Substitutions in a nanobody designed against Paenibacillus RimI

The target was RimI from Paenibacillus, annotated as the acetylase of ribosomal protein S18. The binder was a nanobody of 112 residues.

Target sequence, possibly a single domain of the protein: MLRLRKPKRDDPLIYKLIVKELIPQSHLQWDQQQILDDLPDRLGEGVTYVETTRGRFMGFIHVFKHQENLVIDMLAVDSRYQGTGIGSKLLEKAEHYGLLKKCRQSVLLSDYGNEQAKRFYLRHGYHIARFLPSVICYEMTKKL

Starting nanobody: EVQLVESGGGLVQAGGSLRLSCVASGIKSPLPRAAWYRQPPGNERDWVATIITFGTGYADSVKGRFTVSRDNAKNTLYLQMNSLEPEDTATYYCWDILSRIWGQGTLVTVSS

Backbone model:
Amino acid sequence: MLRLRKPKRDDPLIYKLIVKELIPQSHLQWDQQQILDDLPDRLGEGVTYVETTRGRFMGFIHVFKHQENLVIDMLAVDSRYQGTGIGSKLLEKAEHYGLLKKCRQSVLLSDYGNEQAKRFYLRHGYHIARFLPSVICYEMTKKL
Amino acid sequence: EVQLVESGGGLVQAGGSLRLSCVASGIKSPLPRAAWYRQPPGNERDWVATIITFGTGYADSVKGRFTVSRDNAKNTLYLQMNSLEPEDTATYYCWDILSRIWGQGTLVTVSS
């Protein structure tokens, strides 16, 4: 079931997915205490959607508007449920939010070397706009 | 419109510390993807540190001495600079990666 985030219920599970699925792909240093301290405020800006089924927390997406851009801040699907269309459902829902907010494009940073994420976004109509050496990421964009 | 204003620069002796701030206005969200750069006198801008979401990265010359952080409630990016050396003398700029907007800069002078 795709739904809006319920902070008290979901934030601990979102934190676990960040640690499990996002940190290992990153070329940057991550401070777990900073994540715990900041996560409720971060996820409260813009919108966060979650996918659950039969009480299983399967994935989330967090997005916000920045000028004309819909920013895909974080997207994570539990590895047990990857390749089942959950990431696509979350992304499509968030892009619809961007359309309602009158964003002209969607923008994200994909970690260099995370080929699965790159292929996923390419498949959904994103293209590589530039490489950012300072964060070792591709910036990927899609017109909405 | 997004505007970035740096502050906290000044004159400090070698070995000292400073904390720079970058306050963002014209946006509701924090600066989730931002960087610090510096421009030494007569030179080009050099990358110093980056923060995206919760990840951070540093130039080799500042690793272990500088720490970038963010206070989302104040929409403020920080650069804590410790063990300053004369070679750290520069104008320091914050940069919003997504909008490609620079701040005005704040001067840091490190004396021997």

The site on the target combined a helical stretch from Gln34 to Arg42 with strands carrying Phe64, His66, Val71 to Met74, Val107 to Leu109, Arg130 and Glu139. Loops added Leu28 to Asp31, Glu45, Gln67, Ser134 and Val135. Numbering runs sequentially along each chain and follows no antibody scheme.

Nothing was measured in the lab, so every structure and every outcome here is a computed prediction. Each variant was made from the working design, the best one up to that point, and compared with it. All substitutions were in the nanobody.

1. Pro30→Gly replaced a CDR1 proline that lay against target Glu45. The variant was predicted to be about equivalent to the starting design, which was retained. Glycine gave up the Glu45 contact and only grazed target His66, suggesting that neither that contact nor the rigidity of the proline counted for much.

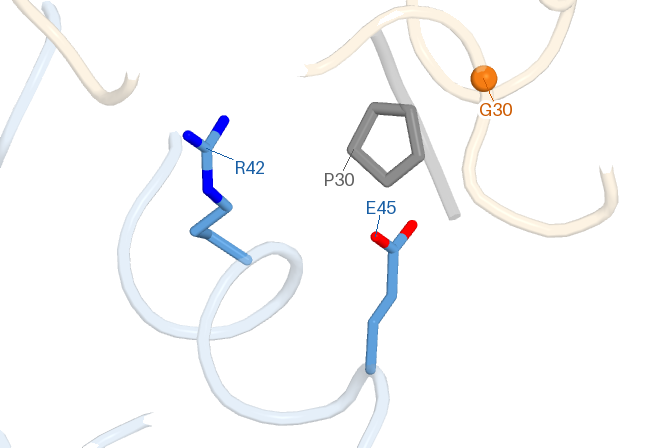
Pro30→Gly near target Arg42 and Glu45, with the old side chain in gray, the new one in orange and target residues in blue. These views use one predicted model apiece and draw its polar contacts as dashes; the description keeps to bonds found in a majority of the models.

2. Phe54→Arg changed a CDR2 residue surrounded by target Trp30, Ile35, Asp38, Leu39, Arg42 and Met74. Predicted binding dropped, and Phe54 stayed. The variant could not be placed on the target with confidence, so its contacts were unknown. A largely hydrophobic pocket with an arginine of its own was probably a poor place for a positive charge.

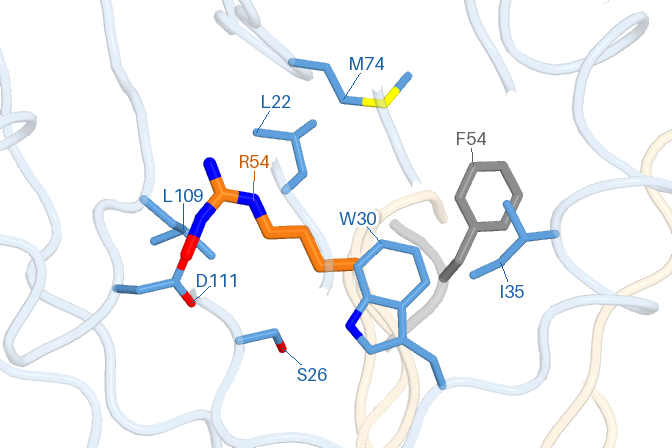
Phe54→Arg, with target residues including Trp30, Ile35 and Met74.

3. Ile97→Leu altered a CDR3 residue whose backbone hydrogen-bonded to target Arg130. The modelled nanobody probably held the target about as tightly, and the substitution was not adopted. Leucine rested on target Leu132, while nanobody Arg33 lost its salt bridge to target Asp73 and nanobody Arg100 its packing on Arg130. The gain and losses may have cancelled.

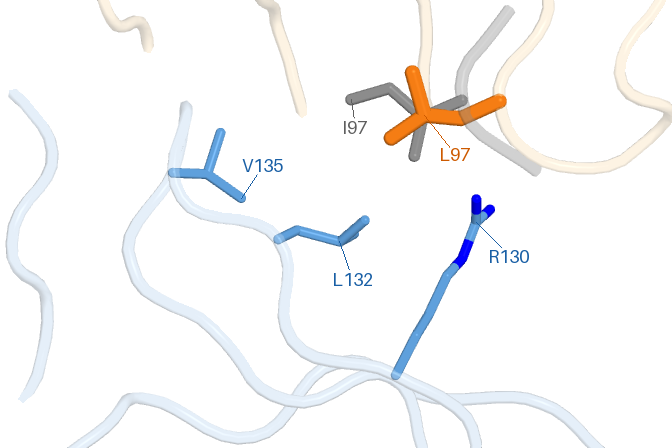
Ile97→Leu beside target Arg130, Leu132 and Val135.

4. Leu31→Asn and Arg33→Trp in CDR1 came together with Arg100→Lys in CDR3. Leu31 had no steady partner. Arg33 formed a salt bridge with target Asp73, hydrogen-bonded to the backbone of Ile72 and Asp73, and lay on Leu109. Arg100 paired with target Glu139 and rested against the like-charged Arg130. With all three in place, the nanobody was predicted to outperform the working design, and it took over that role. Trp33 spread across target Val71, Val107, Leu108 and Leu109, Asn31 brushed His66, and Lys100 stayed near Arg130 without the salt bridge. Nanobody Ser29 and Thr53 gained hydrogen bonds to the target backbone, and Leu98 reached target Val107. Covering hydrophobic strand residues with an indole was a plausible benefit, but no substitution could be credited alone.

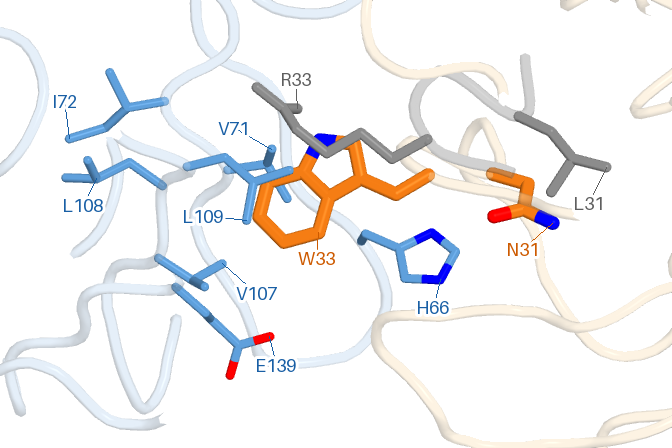
Arg33→Trp and Leu31→Asn, with target His66, Val71 and Val107 to Leu109.

5. Gly55→Val added a side chain to CDR2 where glycine had only skimmed target Leu28, Gln29 and Trp30. The prediction was worse than for the working design, so glycine remained. Valine settled against Leu28 and Trp30, and nanobody Phe54 gained contacts with target Asp31 and Gln34, but nanobody Thr53 lost its hydrogen bond to the Asp73 backbone. The branched residue may have shifted a loop that fitted better with glycine.

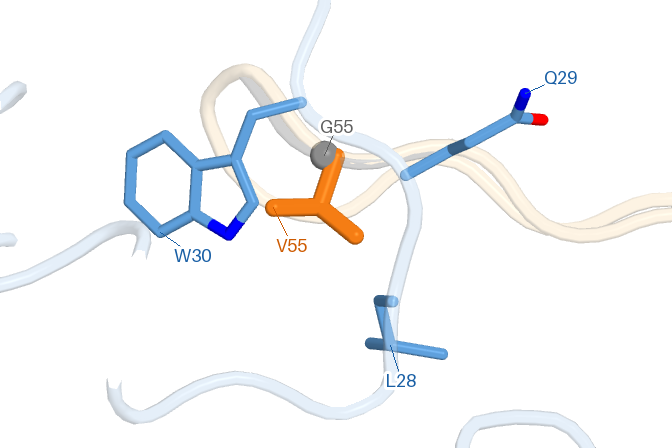
Gly55→Val next to target Leu28, Gln29 and Trp30.

6. Thr56→Asp and Tyr58→Trp in CDR2 were combined with Ser99→Arg in CDR3. Thr56 hydrogen-bonded to the backbone of target Gln29, Tyr58 lightly touched that residue, and Ser99 hydrogen-bonded to target Gln67. Computed binding fell steeply, and all three were discarded. No reliable pose emerged. Swapping two small hydrogen-bonding residues for charged ones may have disturbed both loops, but the cause could not be assigned.

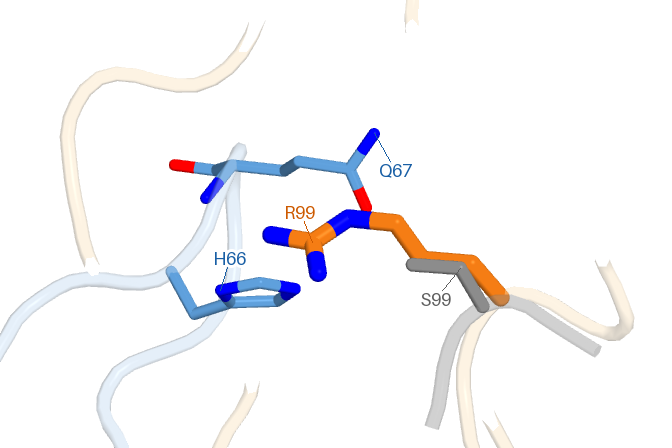
Ser99→Arg near target His66 and Gln67, with the variant laid onto the earlier design's pose.

7. Thr53→Pro replaced a CDR2 residue that touched target Arg42, Asp73 and Met74, with hydrogen bonds to Arg42 and to both the side chain and backbone of Asp73. The variant was expected to bind less tightly and was set aside. Proline kept the backbone bond to Arg42 and still lay on Asp73, but having neither a hydroxyl nor an amide hydrogen, it could donate no hydrogen bonds. That probably explained the loss, along with nanobody Phe54 leaving target Leu39, although Phe54 gained a backbone bond to Trp30.

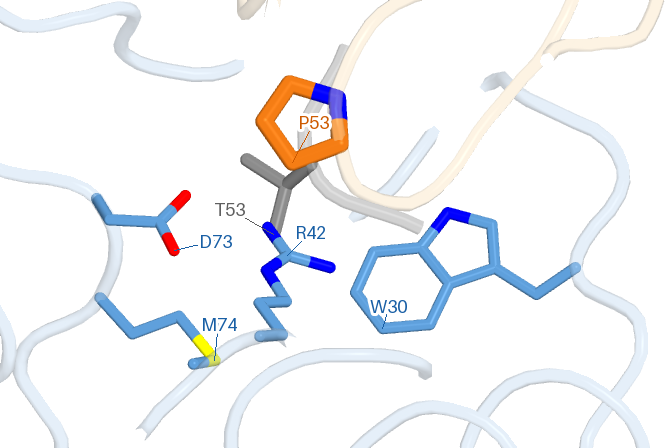
Thr53→Pro among target Trp30, Arg42, Asp73 and Met74.

8. Pro32→Ile changed a CDR1 residue that sat against target Phe64, His66 and Val71. With isoleucine there, the nanobody surpassed the working design in the prediction and replaced it. Ile32 had no consistent target contact, though nanobody Asn31 now lay on Phe64. The backbone-directed hydrogen bonds from Ser29 and Thr53 disappeared, as did the contact of Trp33 with target Val107. The contacts did not explain the gain; removing the proline may have let CDR1 settle more comfortably.

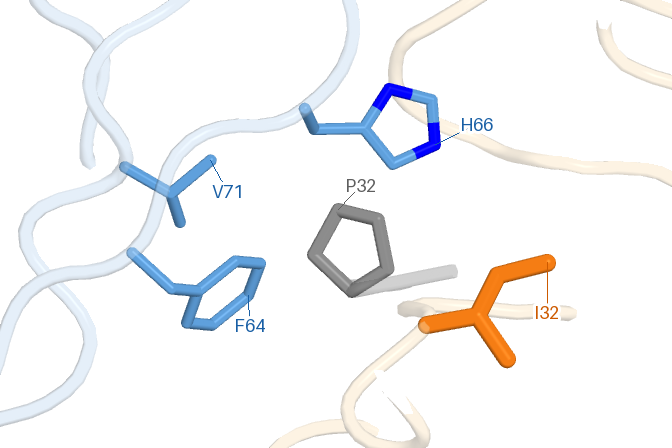
Pro32→Ile, with target Phe64, His66 and Val71.

9. Leu98→Phe enlarged a CDR3 side chain that rested on target His66, Val71 and Val107. It came out worse in the computed comparison and was not kept. The ring reached target Leu109 but left His66, while nanobody Trp33 traded its packing on target Leu108 for packing on Asp73. The two aromatic side chains may have competed for the same surface.

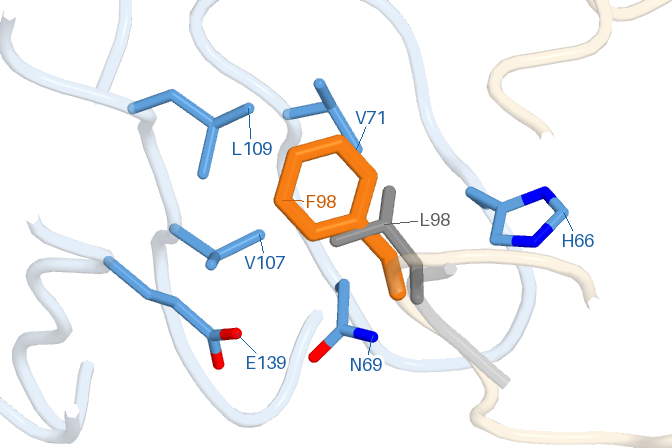
Leu98→Phe, with target residues including His66, Val71, Val107 and Leu109.

10. Leu98→Ile changed the branching of the same side chain, again starting from contacts with target His66, Val71 and Val107. Predicted binding rose, and this became the working design. Isoleucine kept His66 and Val71 and exchanged Val107 for Asn69. Nanobody Val2 reached His66 and Lys100 formed a salt bridge with target Glu139, although Ile97 lost its backbone bond to Arg130. A compact side chain branched close to the backbone seemed to seat CDR3 better.

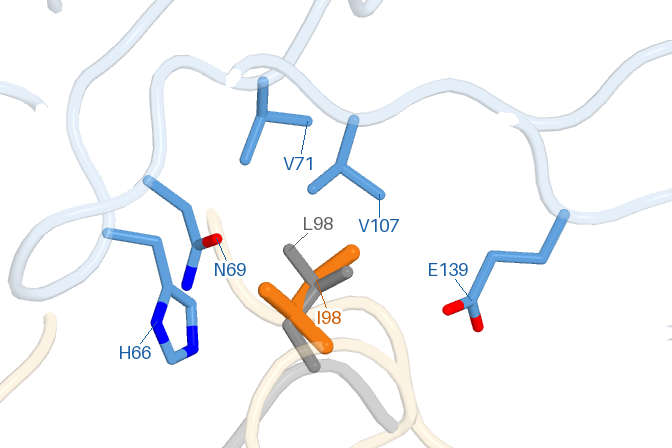
Leu98→Ile, with target His66, Asn69, Val71, Val107 and Glu139.

11. Phe54→Leu put a smaller hydrophobic residue in place of the ring enclosed by target Trp30, Ile35, Asp38, Leu39, Arg42 and Met74. The modelled grip on the target probably loosened, and phenylalanine was retained. Leucine kept only Met74 of those partners and met target Ile18, Leu22 and Ile23 instead. Taken with the arginine variant, this suggested that the pocket needed the size and flat shape of the ring as well as its hydrophobicity.

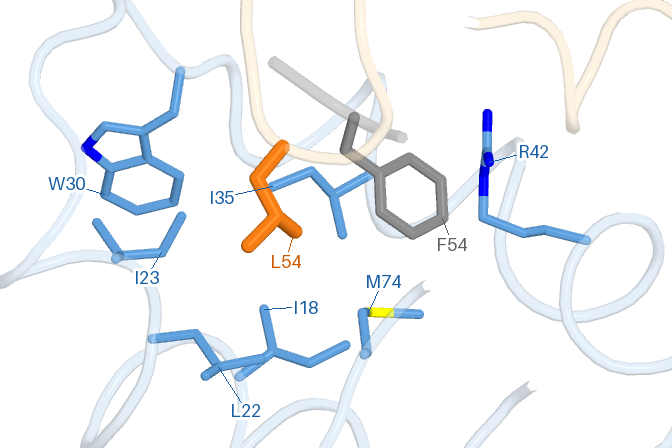
Phe54→Leu, with target residues including Ile18, Leu22, Ile23, Trp30 and Met74.

12. Trp33→Val removed the CDR1 indole, which by then covered target Val71, Leu108 and Leu109 and hydrogen-bonded to Asp73. With valine in place, the nanobody was predicted to fall far short of the working design, which stood. Valine scarcely reached Leu109, and nanobody Thr53 no longer packed against Asp73. The short side chain presumably left a gap over the strands.

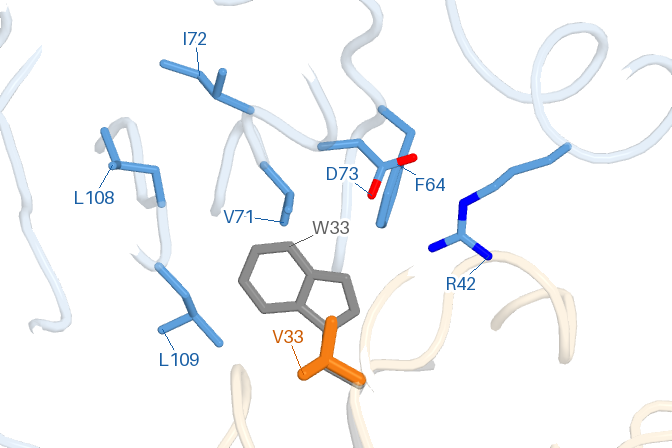
Trp33→Val facing target Val71, Asp73, Leu108 and Leu109.

13. Trp33→Ile replaced the same indole, with the same target partners, by a side chain one carbon larger than valine. The prediction was worse than for the working design, and Trp33 stayed. Isoleucine also made only a glancing contact with target Leu109, and the salt bridge from nanobody Lys28 to target Glu45 was lost. Neither aliphatic residue appeared able to supply the reach or the hydrogen bond of tryptophan.

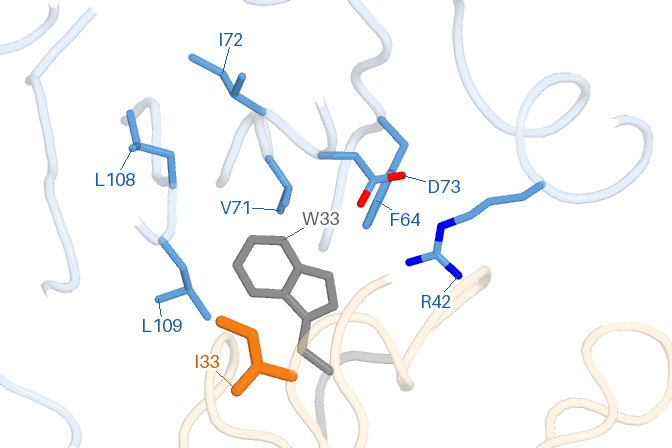
Trp33→Ile facing target Val71, Asp73, Leu108 and Leu109.

14. Asn31→Asp, Thr50→Ile and Ile98→Met changed one residue in each CDR. Asn31 lay on target Phe64, Thr50 on Val135, and Ile98 on His66, Asn69 and Val71. Predicted binding dropped sharply, and none was carried forward. Asp31 and Ile50 kept the same partners, while Met98 exchanged Asn69 for Val107 and nanobody Val2 left His66, undoing part of what had come with Ile98. Such modest shifts did not account for so large a loss. A new negative charge beside Phe64 might have contributed, but the effects could not be separated.

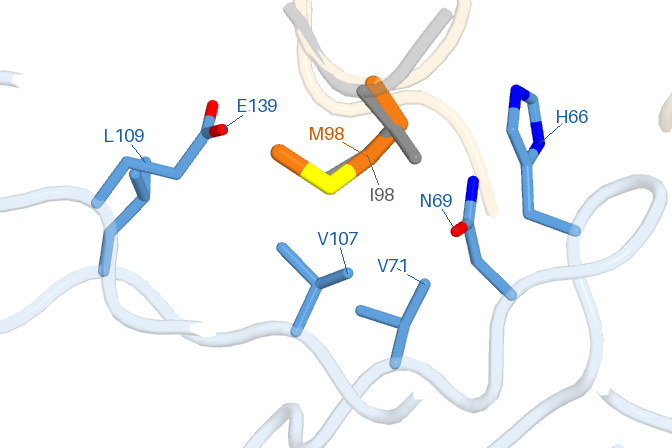
Ile98→Met, with target residues including His66, Asn69, Val71 and Val107.

15. Gly57→Pro stiffened CDR2 at a residue that only brushed target Leu28. The variant was expected to hold the target less tightly, so glycine was kept. Proline lay against target Leu28 and Val135, and nanobody Thr50 gained a hydrogen bond to Ser134. However, nanobody Phe54 lost target Asp38 and Leu39, and Thr56 lost its backbone pairing with Gln29. As at position 55, added contact seemed to come at the expense of the loop's fit.

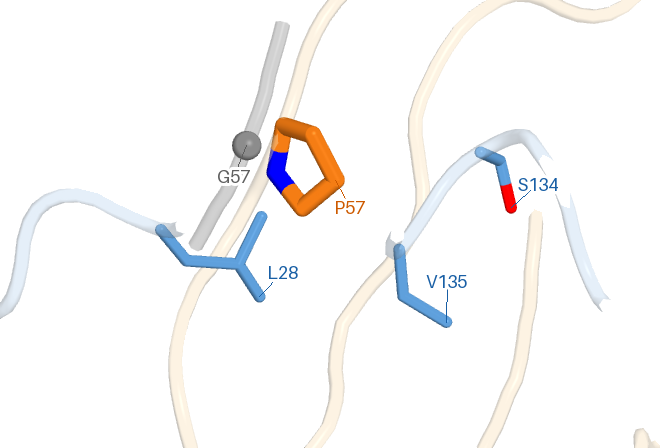
Gly57→Pro near target Leu28, Ser134 and Val135.

16. Trp33→Pro in CDR1 accompanied Phe54→Arg and Gly55→Phe in CDR2. Trp33 covered the target strands and bonded to Asp73, Phe54 filled the pocket between target Trp30 and Met74, and Gly55 skimmed Leu28 to Trp30. With these substitutions, the nanobody was predicted to perform far below the working design, which was unchanged. Pro33 touched only target Leu109, Arg54 lay on Leu22 and Trp30, and Phe55 on Leu28 and Trp30. CDR1 also rearranged its contacts with target Arg42, Glu45 and Phe64. Losing both aromatic residues was a likely cause, in line with the single substitutions, though each share was unknown.

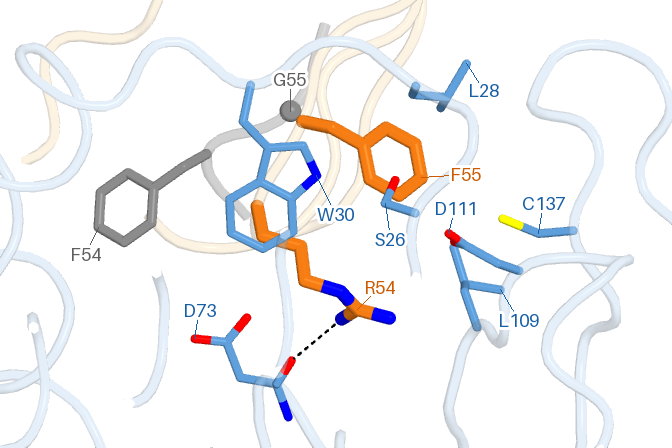
Phe54→Arg and Gly55→Phe, with target residues including Leu28, Trp30, Asp73 and Leu109.

17. Ile97→Met lengthened a CDR3 side chain that by then made only marginal contact with target Leu132 and Glu139. The computed result was about equivalent to the working design, and isoleucine stayed. Methionine settled on target Leu132 and Val135, but as with leucine earlier, extra packing here seemed to add little.

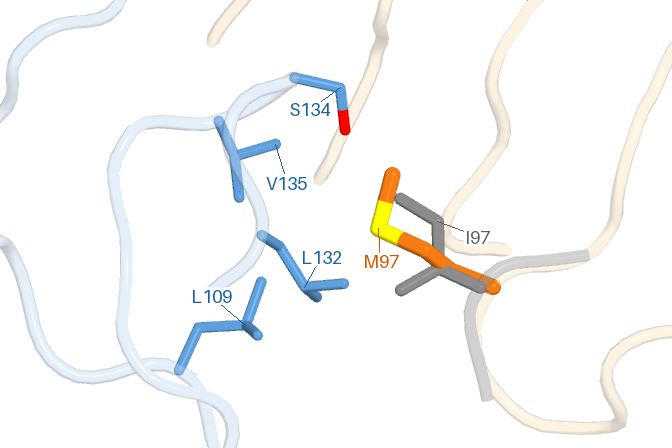
Ile97→Met, with target Leu109, Leu132, Ser134 and Val135.

The best design overall was variant 10, carrying Leu31→Asn, Pro32→Ile, Arg33→Trp, Leu98→Ile and Arg100→Lys. It was predicted to bind far better than the starting nanobody, with a confidently modelled interface.

Final nanobody: EVQLVESGGGLVQAGGSLRLSCVASGIKSPNIWAAWYRQPPGNERDWVATIITFGTGYADSVKGRFTVSRDNAKNTLYLQMNSLEPEDTATYYCWDIISKIWGQGTLVTVSS

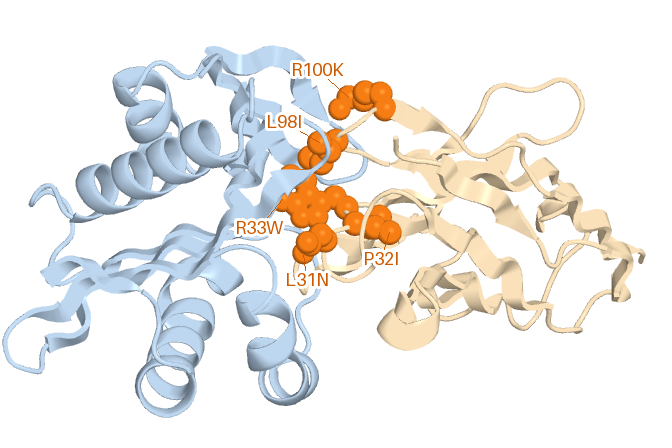
The whole final complex, with the target in pale blue, the nanobody in pale orange and the side chains that differ from the start as orange spheres.

For this target, the predictions favored a binder built on two aromatic side chains. Tryptophan at nanobody position 33 covered target Val71, Leu108 and Leu109 while hydrogen-bonding to Asp73, and phenylalanine at 54 filled the pocket lined by target Trp30, Ile35, Leu39 and Met74. They also favored a hydrogen-bond donor such as threonine at 53 for target Asp73, and isoleucine over leucine or phenylalanine at 98, against target His66, Asn69 and Val71. Isoleucine did better than proline at 32, despite making no steady contact. Position 30 tolerated glycine, and 97 accepted leucine or methionine. Asn31 and Lys100 were never tested alone, so their value remained uncertain.

The predictions argued against smaller aliphatic residues at 33 or 54, a positive charge at 54, proline at 53, and replacing the glycines at 55 and 57 with bulkier or stiffer residues. In CDR2, preserving the existing fit appeared to matter more than adding contacts.